Researcher: The target is a lipoprotein from Pseudomonas, possibly just one domain of it, and the binder is a 91-residue minibinder.

Target sequence: MNALTTTVACLAFASLTSCALKPAEHRSPDRAEPSRTISLAENSDGGGNNCTFNAKTDQVWLNKENHSCKNDEMSYIKLDNVRSAVVIELRSNDCDENKGWTFKLRTIIDPVSTAWISIDQLRSKPLNTIITRGVLLVGTYDGGENITGKLSCVNVTASTQP

Starting binder: QELAAGYPSSGASPEEMLRFLINVISKKAGKKPAEILSVDVDEEAKTAIARIRTPSGKERDVELRKYPTEDPDEVWAVYDPEHNFYDILLQ

The predicted pose of the binder on its target:
């Protein structure tokens, strides 16, 4: 008994599938990793005006509609496949102003995907608590002005692949 | 007992980071914290494998990797591509 029967079965299988194959091409290794993104939306279900940008080091000026993100309309944030140790700073004022509110989030697991997170509700959360799976509230600031303003700036400080 | 004083500073070991995460996650879930049994660090590969005992007494492995960041330096963090770290910790 030698491996000829096994080889013949492989050949028969191969001939059936050879018509369909370019199998090496569709291999998952060549498939790009899922996009690592941050999204903003008006409504808790992602509805209304919304936008999405890559979770990389970036300063997103909503007053300039960076990434088509509308100023003063975004109330929810969602992470998709974000790496750990990413810091996301959410601010009520433009990126060059030091007024209003600021919330600083840090991802603590790789990867992190979240439901829609209410930005307004972050004000009621204690520091150094998990606000949702994989996300820690690590900083808050209340500059005394525009404390009820909507989101105008997102600063992202990304980590890279280990 | 300790308090989750905040995200550990730069230079925190993989064990220190994992202990912080265990404490924060377990407290929020109202569960006993998992116990860290050992941490095997490969400094050159920038990986660590932690063996933990879950609240129910099961032993599980958790992988950490060291992530380069722009601010501050490298940071140890849990690598969880299967999305099961919370379930493992609270099992």
């Amino acid at each position: 008994m030698n491996a000829l029967t096994t080889t013949v079965a492989c050949l028969a299988f191969a001939s059936l599938t050879s018509c369909a194959l370019k199998p090496a091409e569709h291999r998952s290794p060549d498939r790009a990793e899922p996009s690592r993104t941050i999204s903003l939306a008006e409504n808790s279900d992602g509805g209304g005006n919304n936008c999405t940008f890559n979770a990389k080091t970036d300063q997103v000026w909503l007053n300039k509609e960076n990434h088509s993100c509308k100023n003063d309309e975004m109330s929810y944030i969602k992470l998709d496949n974000v790496r750990s140790a990413v810091v996301i700073e959410l601010r009520s004022n433009d990126c060059d102003e030091n007024k209003g509110w600021t919330f600083k989030l840090r991802t603590i697991i790789d990867p992190v995907s979240t439901a829609w997170i209410s930005i307004d509700q972050l004000r009621s959360k204690p520091l150094n608590t998990i606000i949702t799976r994989g996300v820690l509230l690590v900083g808050t600031y209340d500059g005394g002005e525009n404390i009820t303003g909507k989101l105008s700036c997102v600063n992202v400080t990304a980590s890279t692949q280990p | 007992q300790e308090l989750a004083a905040g995200y550990p500073s730069s230079g925190a070991s993989p064990e220190e980071m994992l202990r912080f995460l265990i404490n924060v996650i377990s407290k929020k879930a109202g569960k006993k914290p998992a116990e860290i049994l050992s941490v095997d660090v490969d400094e050159e590969a920038k990986t660590a494998i932690a063996r933990i005992r879950t609240p129910s007494g099961k032993e599980r492995d958790v992988e950490l990797r060291k992530y380069p960041t722009e601010d501050p330096d490298e940071v140890w963090a849990v690598y969880d591509p299967e999305h099961n770290f919370y379930d493992i910790l609270l099992q």

All structures and effects on binding discussed here are computed predictions, not measurements.

The first mutation is P68E, in the binder's third strand, where the proline makes a backbone hydrogen bond with target T160. What happens?

Modeller: The variant is predicted to bind better and becomes the current lead. E68 keeps that bond, while binder Y67 shifts from target P162 to Q161 and binder K46 replaces R65 against P162. Proline restricts the backbone and lacks an amide hydrogen, so glutamate may let the strand settle more comfortably.

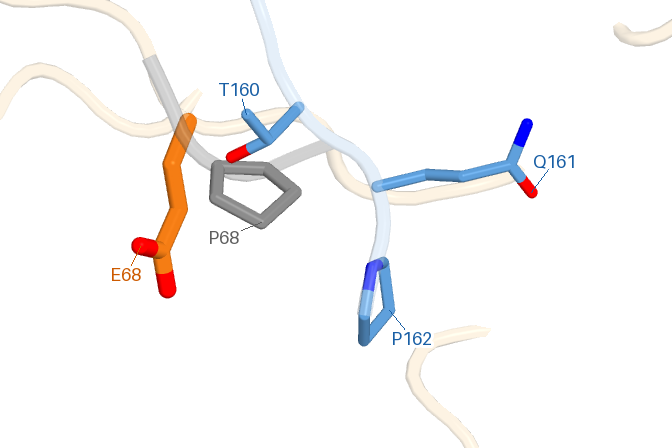
P68E beside target T160, Q161 and P162, with the old side chain gray, the new one orange and target residues blue. Throughout, dashed lines are the polar contacts of just the one model drawn; the text goes by what most predictions agree on, which may be fewer bonds.

Researcher: Next come Y67S, E70S and A77I together. Y67 lies against target S84, D110 and Q161 and hydrogen-bonds to D110. Loop residue E70 grazes target T57, T157 and A158, and A77, in the fourth strand, grazes S84 and I108.

Modeller: That is a large predicted loss, with no reliable placement of the binder. Removing the tyrosine or crowding position 77 could be responsible, but the mutations cannot be separated here.

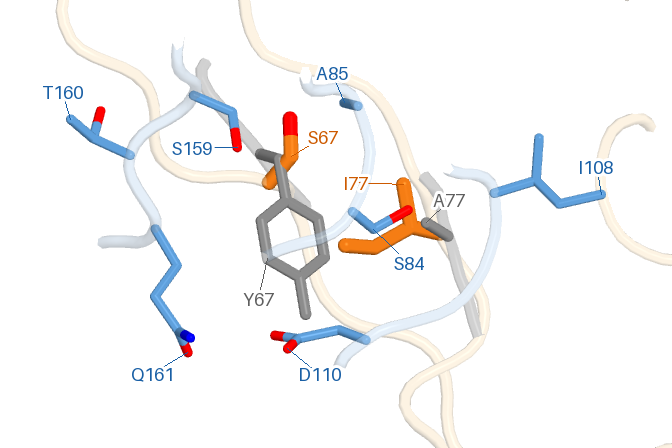
Y67S and A77I laid onto the earlier pose, near target S84, I108, D110 and Q161.

Researcher: What about E68D, at the binder residue whose backbone pairs with target T160?

Modeller: It underperforms the current lead in silico. The backbone bond and the charge both remain, so the contacts offer no explanation. Aspartate's lower preference for strands is one possibility.

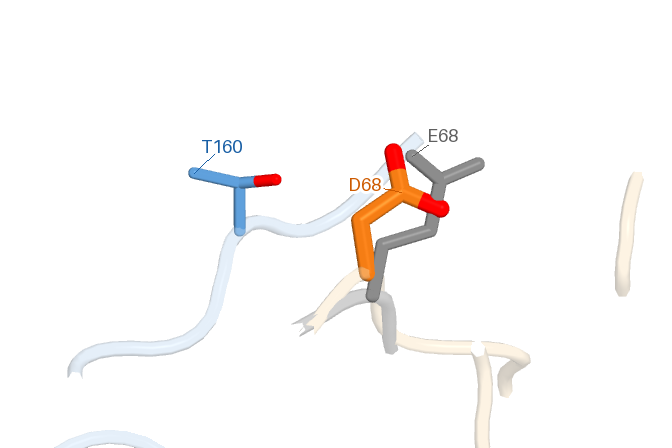
E68D next to target T160.

Researcher: In the adjoining binder loop, T69 hydrogen-bonds to the backbone of target A158. How does T69E do?

Modeller: It is expected to hurt. Glutamate contacts target A85 and forms a salt bridge with R106, but the bond to A158 disappears. The new charge pair apparently does not make up for a short polar side chain fitted against the target backbone.

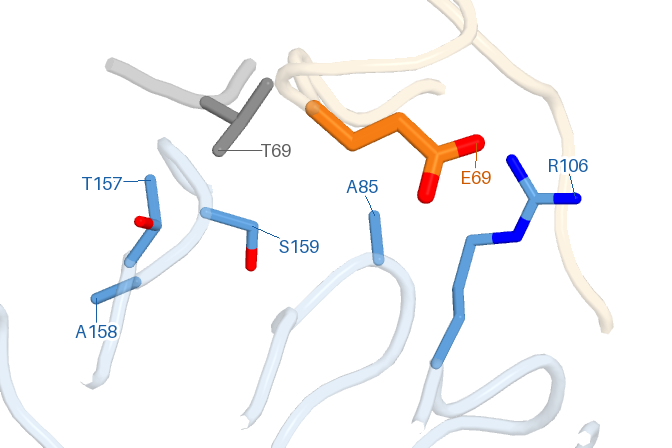
T69E among target A85, R106 and A158.

Researcher: Binder Y7, in the N-terminal loop, rests against target R106, I108 and L136. What does Y7S do?

Modeller: The modelled interface deteriorates. Serine makes no lasting contact, although the backbone of binder P8 gains a hydrogen bond to target R106. The ring probably matters because it covers nonpolar surface beyond serine's reach.

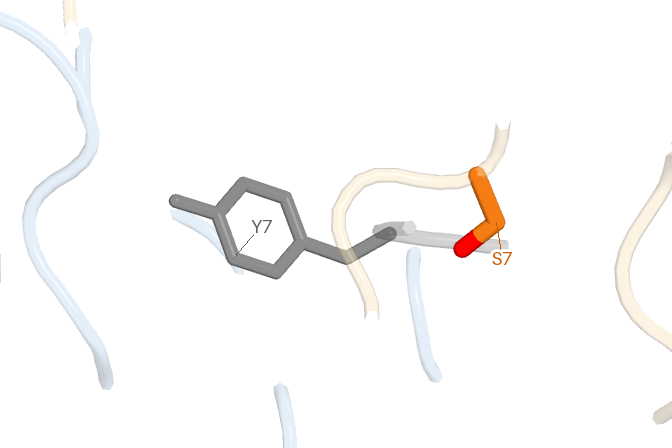
Y7S, with the old binder laid onto the new pose and no target residue close enough to be drawn.

Researcher: And A77L alone? The binder's alanine only brushes target S84 and I108.

Modeller: It is predicted to bind far worse. Leucine presses against target S84, A85 and I108, while binder Y7 loses contact with R106. Extra bulk here probably displaces the surrounding interface, which also fits the variant containing A77I. A lightly touching residue need not have room to grow.

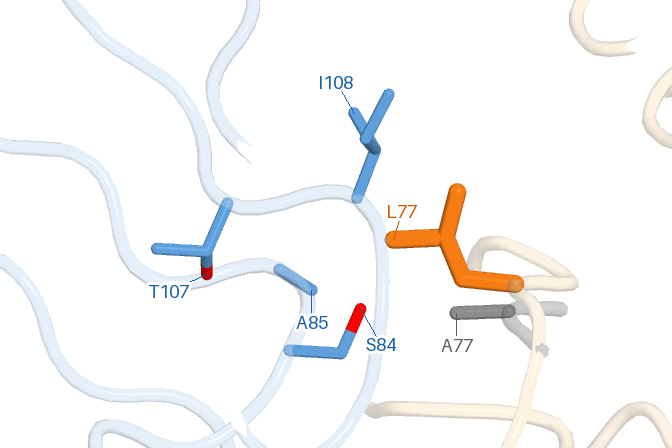
A77L facing target S84, A85 and I108.

Researcher: How about T69P, replacing the binder threonine that bonds to the backbone of target A158?

Modeller: The result is a predicted loss. Proline touches target A85 but cannot donate a hydrogen bond. Two very different replacements both give up the A158 bond and fall behind, suggesting that it is worth keeping.

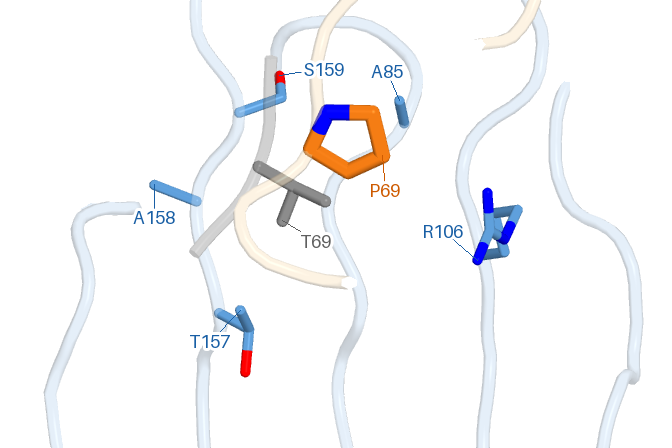
T69P near target A85, R106 and A158.

Researcher: Now Y7H, R65L and Y86S are combined. Y7 covers target R106, I108 and L136, and R65, in the third strand, hydrogen-bonds to Q161. Y86, in the second helix, lies against target I109, I130 and R133.

Modeller: The modelled interface deteriorates sharply. H7 retains only target L136, L65 rests against Q161 and P162, and S86 hardly reaches R133. Binder D80 gains a salt bridge to R133. Losing the coverage of both tyrosines is a plausible cause, though no single mutation can be blamed.

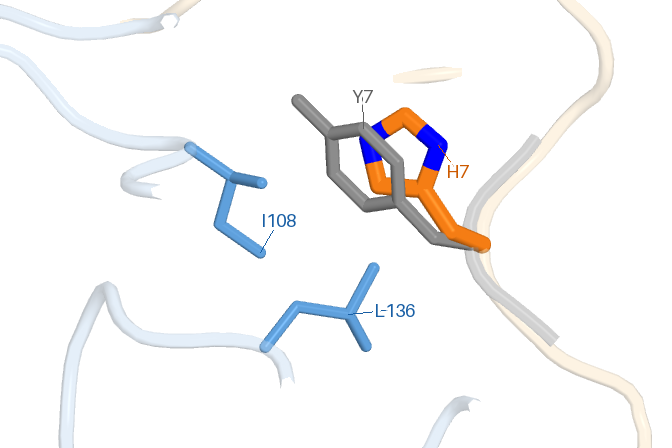
Y7H near target I108 and L136, with the old binder laid onto the new pose.

Researcher: Binder A5, in the N-terminal loop, has only a glancing contact with target N128. What about A5Q?

Modeller: That mutation is expected to hurt. Glutamine also just skims N128, so the contacts do not account for the difference.

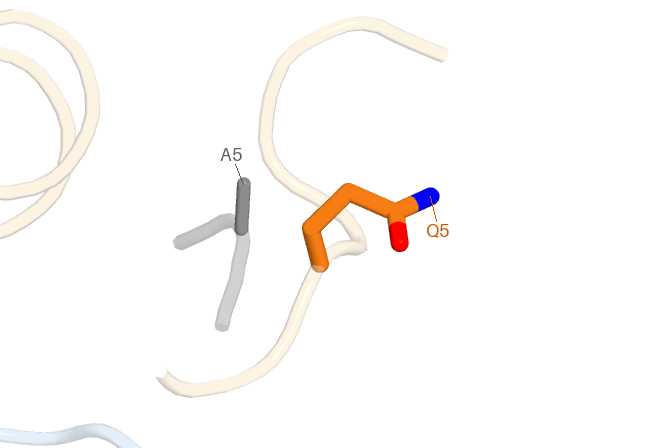
A5Q, with no target residue close enough to be drawn.

Researcher: Y79F removes a hydroxyl from a binder loop residue that leans on target D110. Does it matter?

Modeller: Predicted binding is essentially unchanged, and the current lead keeps Y79. Phenylalanine makes the same contact, so the ring seems sufficient.

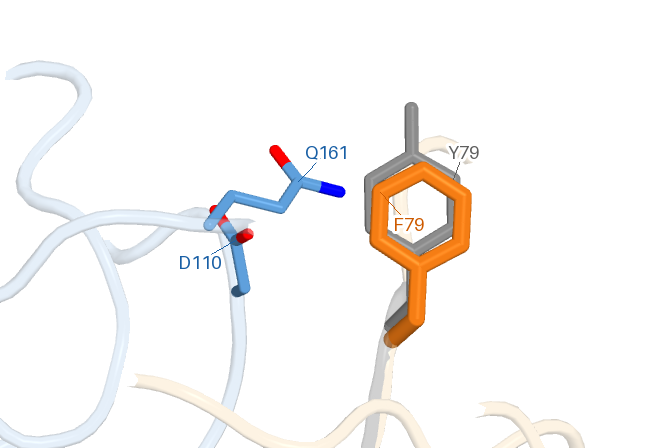
Y79F beside target D110 and Q161.

Researcher: In the binder's first helix, K28 hydrogen-bonds to the backbone of target I130. How does K28S fare?

Modeller: It outperforms the current lead in silico and takes its place. Serine loses the bond and touches I130 only lightly, so the contacts do not explain the gain. Perhaps holding a long, flexible, charged lysine there costs more than its bond returns.

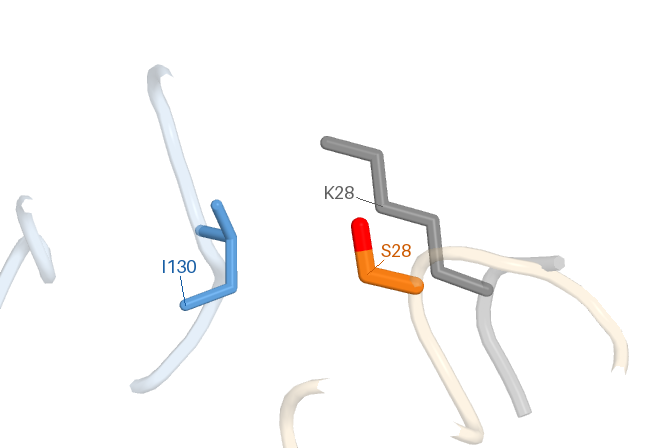
K28S next to target I130.

Researcher: Then what does S28W do, given the serine's faint contact with target I130?

Modeller: The modelled interface is about as good as before, and S28 stays. Tryptophan lies against target I130 and R133, but binder Y86 loses contact with I109, so the changes may cancel. Since small and large side chains do similarly, size alone seems unlikely to be lysine's drawback.

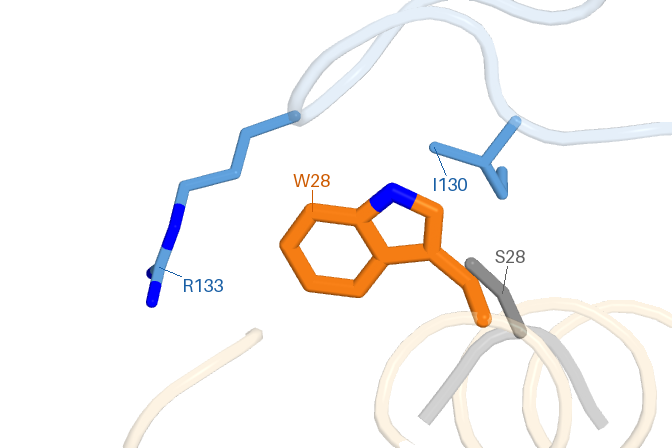
S28W beside target I130 and R133.

Researcher: The next variant has V78I, Y86L and D87Q. V78, in the fourth strand, pairs its backbone with target D110. Y86 contacts target I109 and R133 and hydrogen-bonds to the backbone of G134, while its helix neighbour D87 grazes R133.

Modeller: It underperforms badly in silico. I78 keeps the backbone pairing, L86 still touches target I109 and R133 but loses the G134 bond, and Q87 has no persistent contact. Losing the ring, losing the negative charge near R133 or enlarging the strand residue could each contribute.

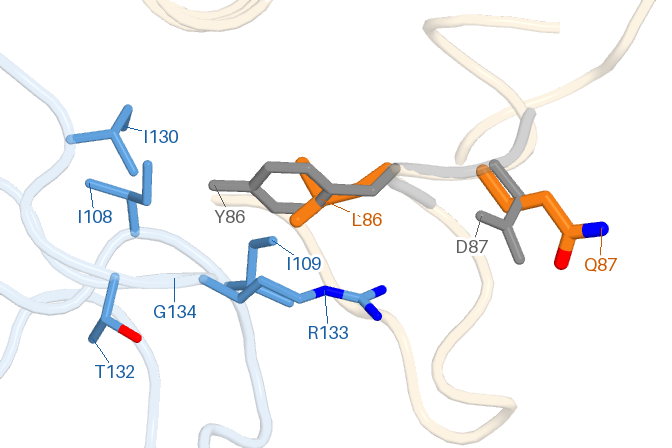
Y86L and D87Q near target I109, R133 and G134.

Researcher: What about G6A? This glycine in the binder's N-terminal loop just skims target N128.

Modeller: That gives a predicted gain and becomes the current lead. Alanine's contact with N128 is equally faint, but binder V24 now reaches target L136. The effect may be indirect, with alanine steadying a loop that glycine leaves flexible.

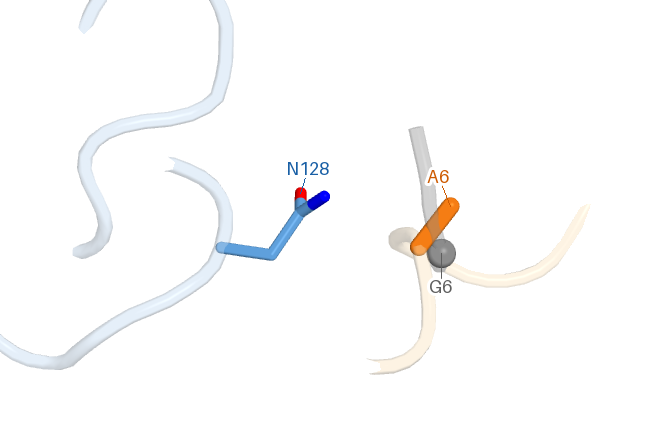
G6A near target N128.

Researcher: Now Y86F by itself. The binder's tyrosine still touches target I109 and R133 and bonds to the backbone of G134.

Modeller: There is no appreciable predicted change, so Y86 stays. Phenylalanine loses the hydrogen bond but contacts target I109, I130, R133 and G134, and binder D87 gains a salt bridge to R133. The hydroxyl looks dispensable when the ring remains. Both variants lacking that ring fare much worse in the predictions, though each carries other mutations.

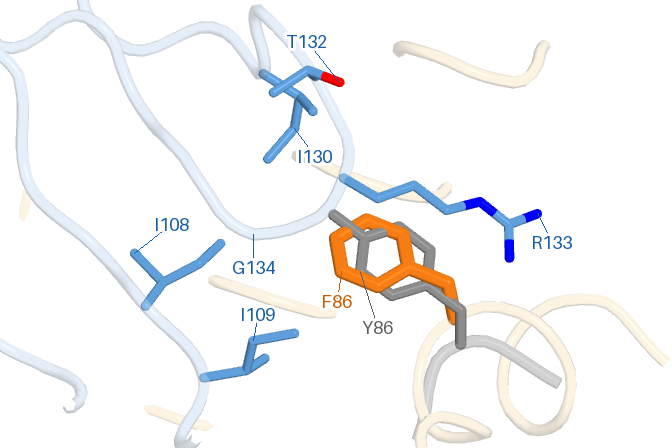
Y86F among target I109, I130, R133 and G134.

Researcher: In the current lead, binder Y7 rests on target R106 and L136. What happens with Y7E?

Modeller: It is predicted to bind much worse. Glutamate forms a salt bridge with R106 but leaves L136, as does binder V24. The contacts of binder R65 with target Q161 and binder E70 with target T157 also go. Together with Y7S, this suggests that the patch favors a broad ring over a small or charged side chain.

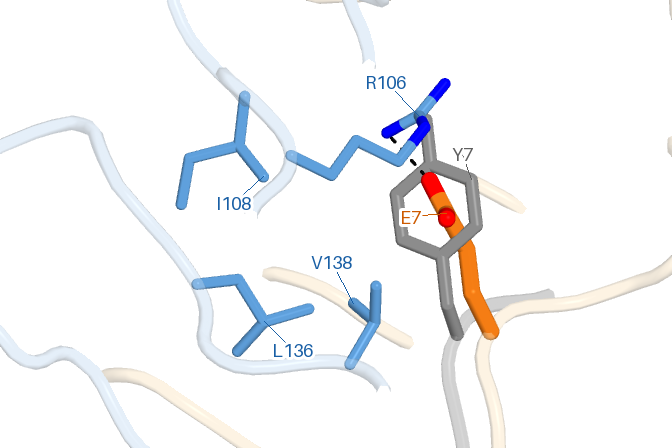
Y7E near target R106, I108 and L136.

Researcher: How do M17S, P55A and E70A do together? Binder M17, in the first helix, and P55, in a loop, have no sustained target contact. E70 lies against target T157.

Modeller: The modelled interface improves, and all three are carried forward. S17 and A55 remain out of contact, and A70 only brushes T157. Binder Y7 trades target L136 for I108 and binder D87 gains a salt bridge to R133, while V24 loses L136 and R65 its bond to Q161. The binder may sit a little differently, but no one mutation can be credited.

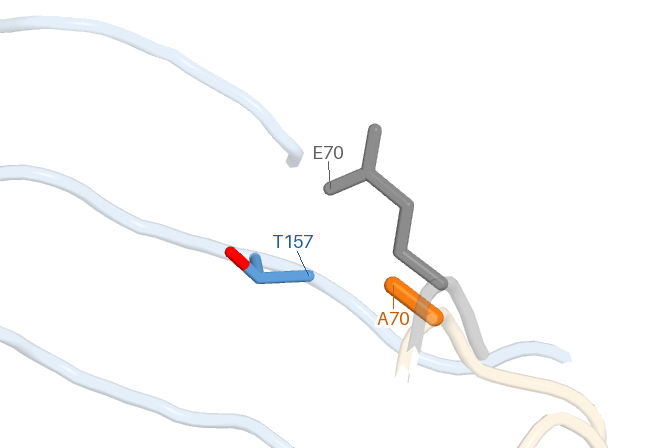
E70A beside target T157.

Researcher: Which design comes out best overall?

Modeller: That last variant, carrying G6A, M17S, K28S, P55A, P68E and E70A. It is predicted to bind far better than the starting binder, and its interface is modelled with confidence.

Final binder: QELAAAYPSSGASPEESLRFLINVISKSAGKKPAEILSVDVDEEAKTAIARIRTASGKERDVELRKYETADPDEVWAVYDPEHNFYDILLQ

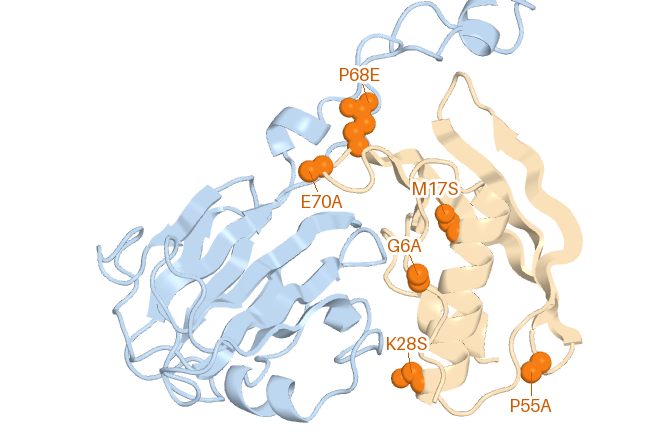
The whole final complex, with the target pale blue, the binder pale orange and side chains that differ from the start as orange spheres.

Researcher: So what does this target want from a binder?

Modeller: The predictions favor backbone pairing combined with nonpolar coverage. Binder V78 and D80 pair with the backbone of target D110, and binder E68 with T160. Glutamate does better at 68 than proline or aspartate, and threonine suits 69, where it bonds to the backbone of target A158.

Rings cover much of the remaining surface: binder Y7 on target R106 and I108, Y67 on D110 and Q161, Y79 on D110, and Y86 on I109 and R133, where D87 adds a salt bridge. Phenylalanine serves about equally at 79 or 86. Binder F20, L21, V24, I25 and F85 meet the hydrophobic target residues L136, I108, I130 and I109, though none is varied here.

The predictions also favor alanine at binder positions 5, 6 and 77, and serine over lysine at 28. They argue against bulk at 77, against giving up the ring at 7, and against trading the existing contacts at 7 or 69 for a salt bridge to target R106.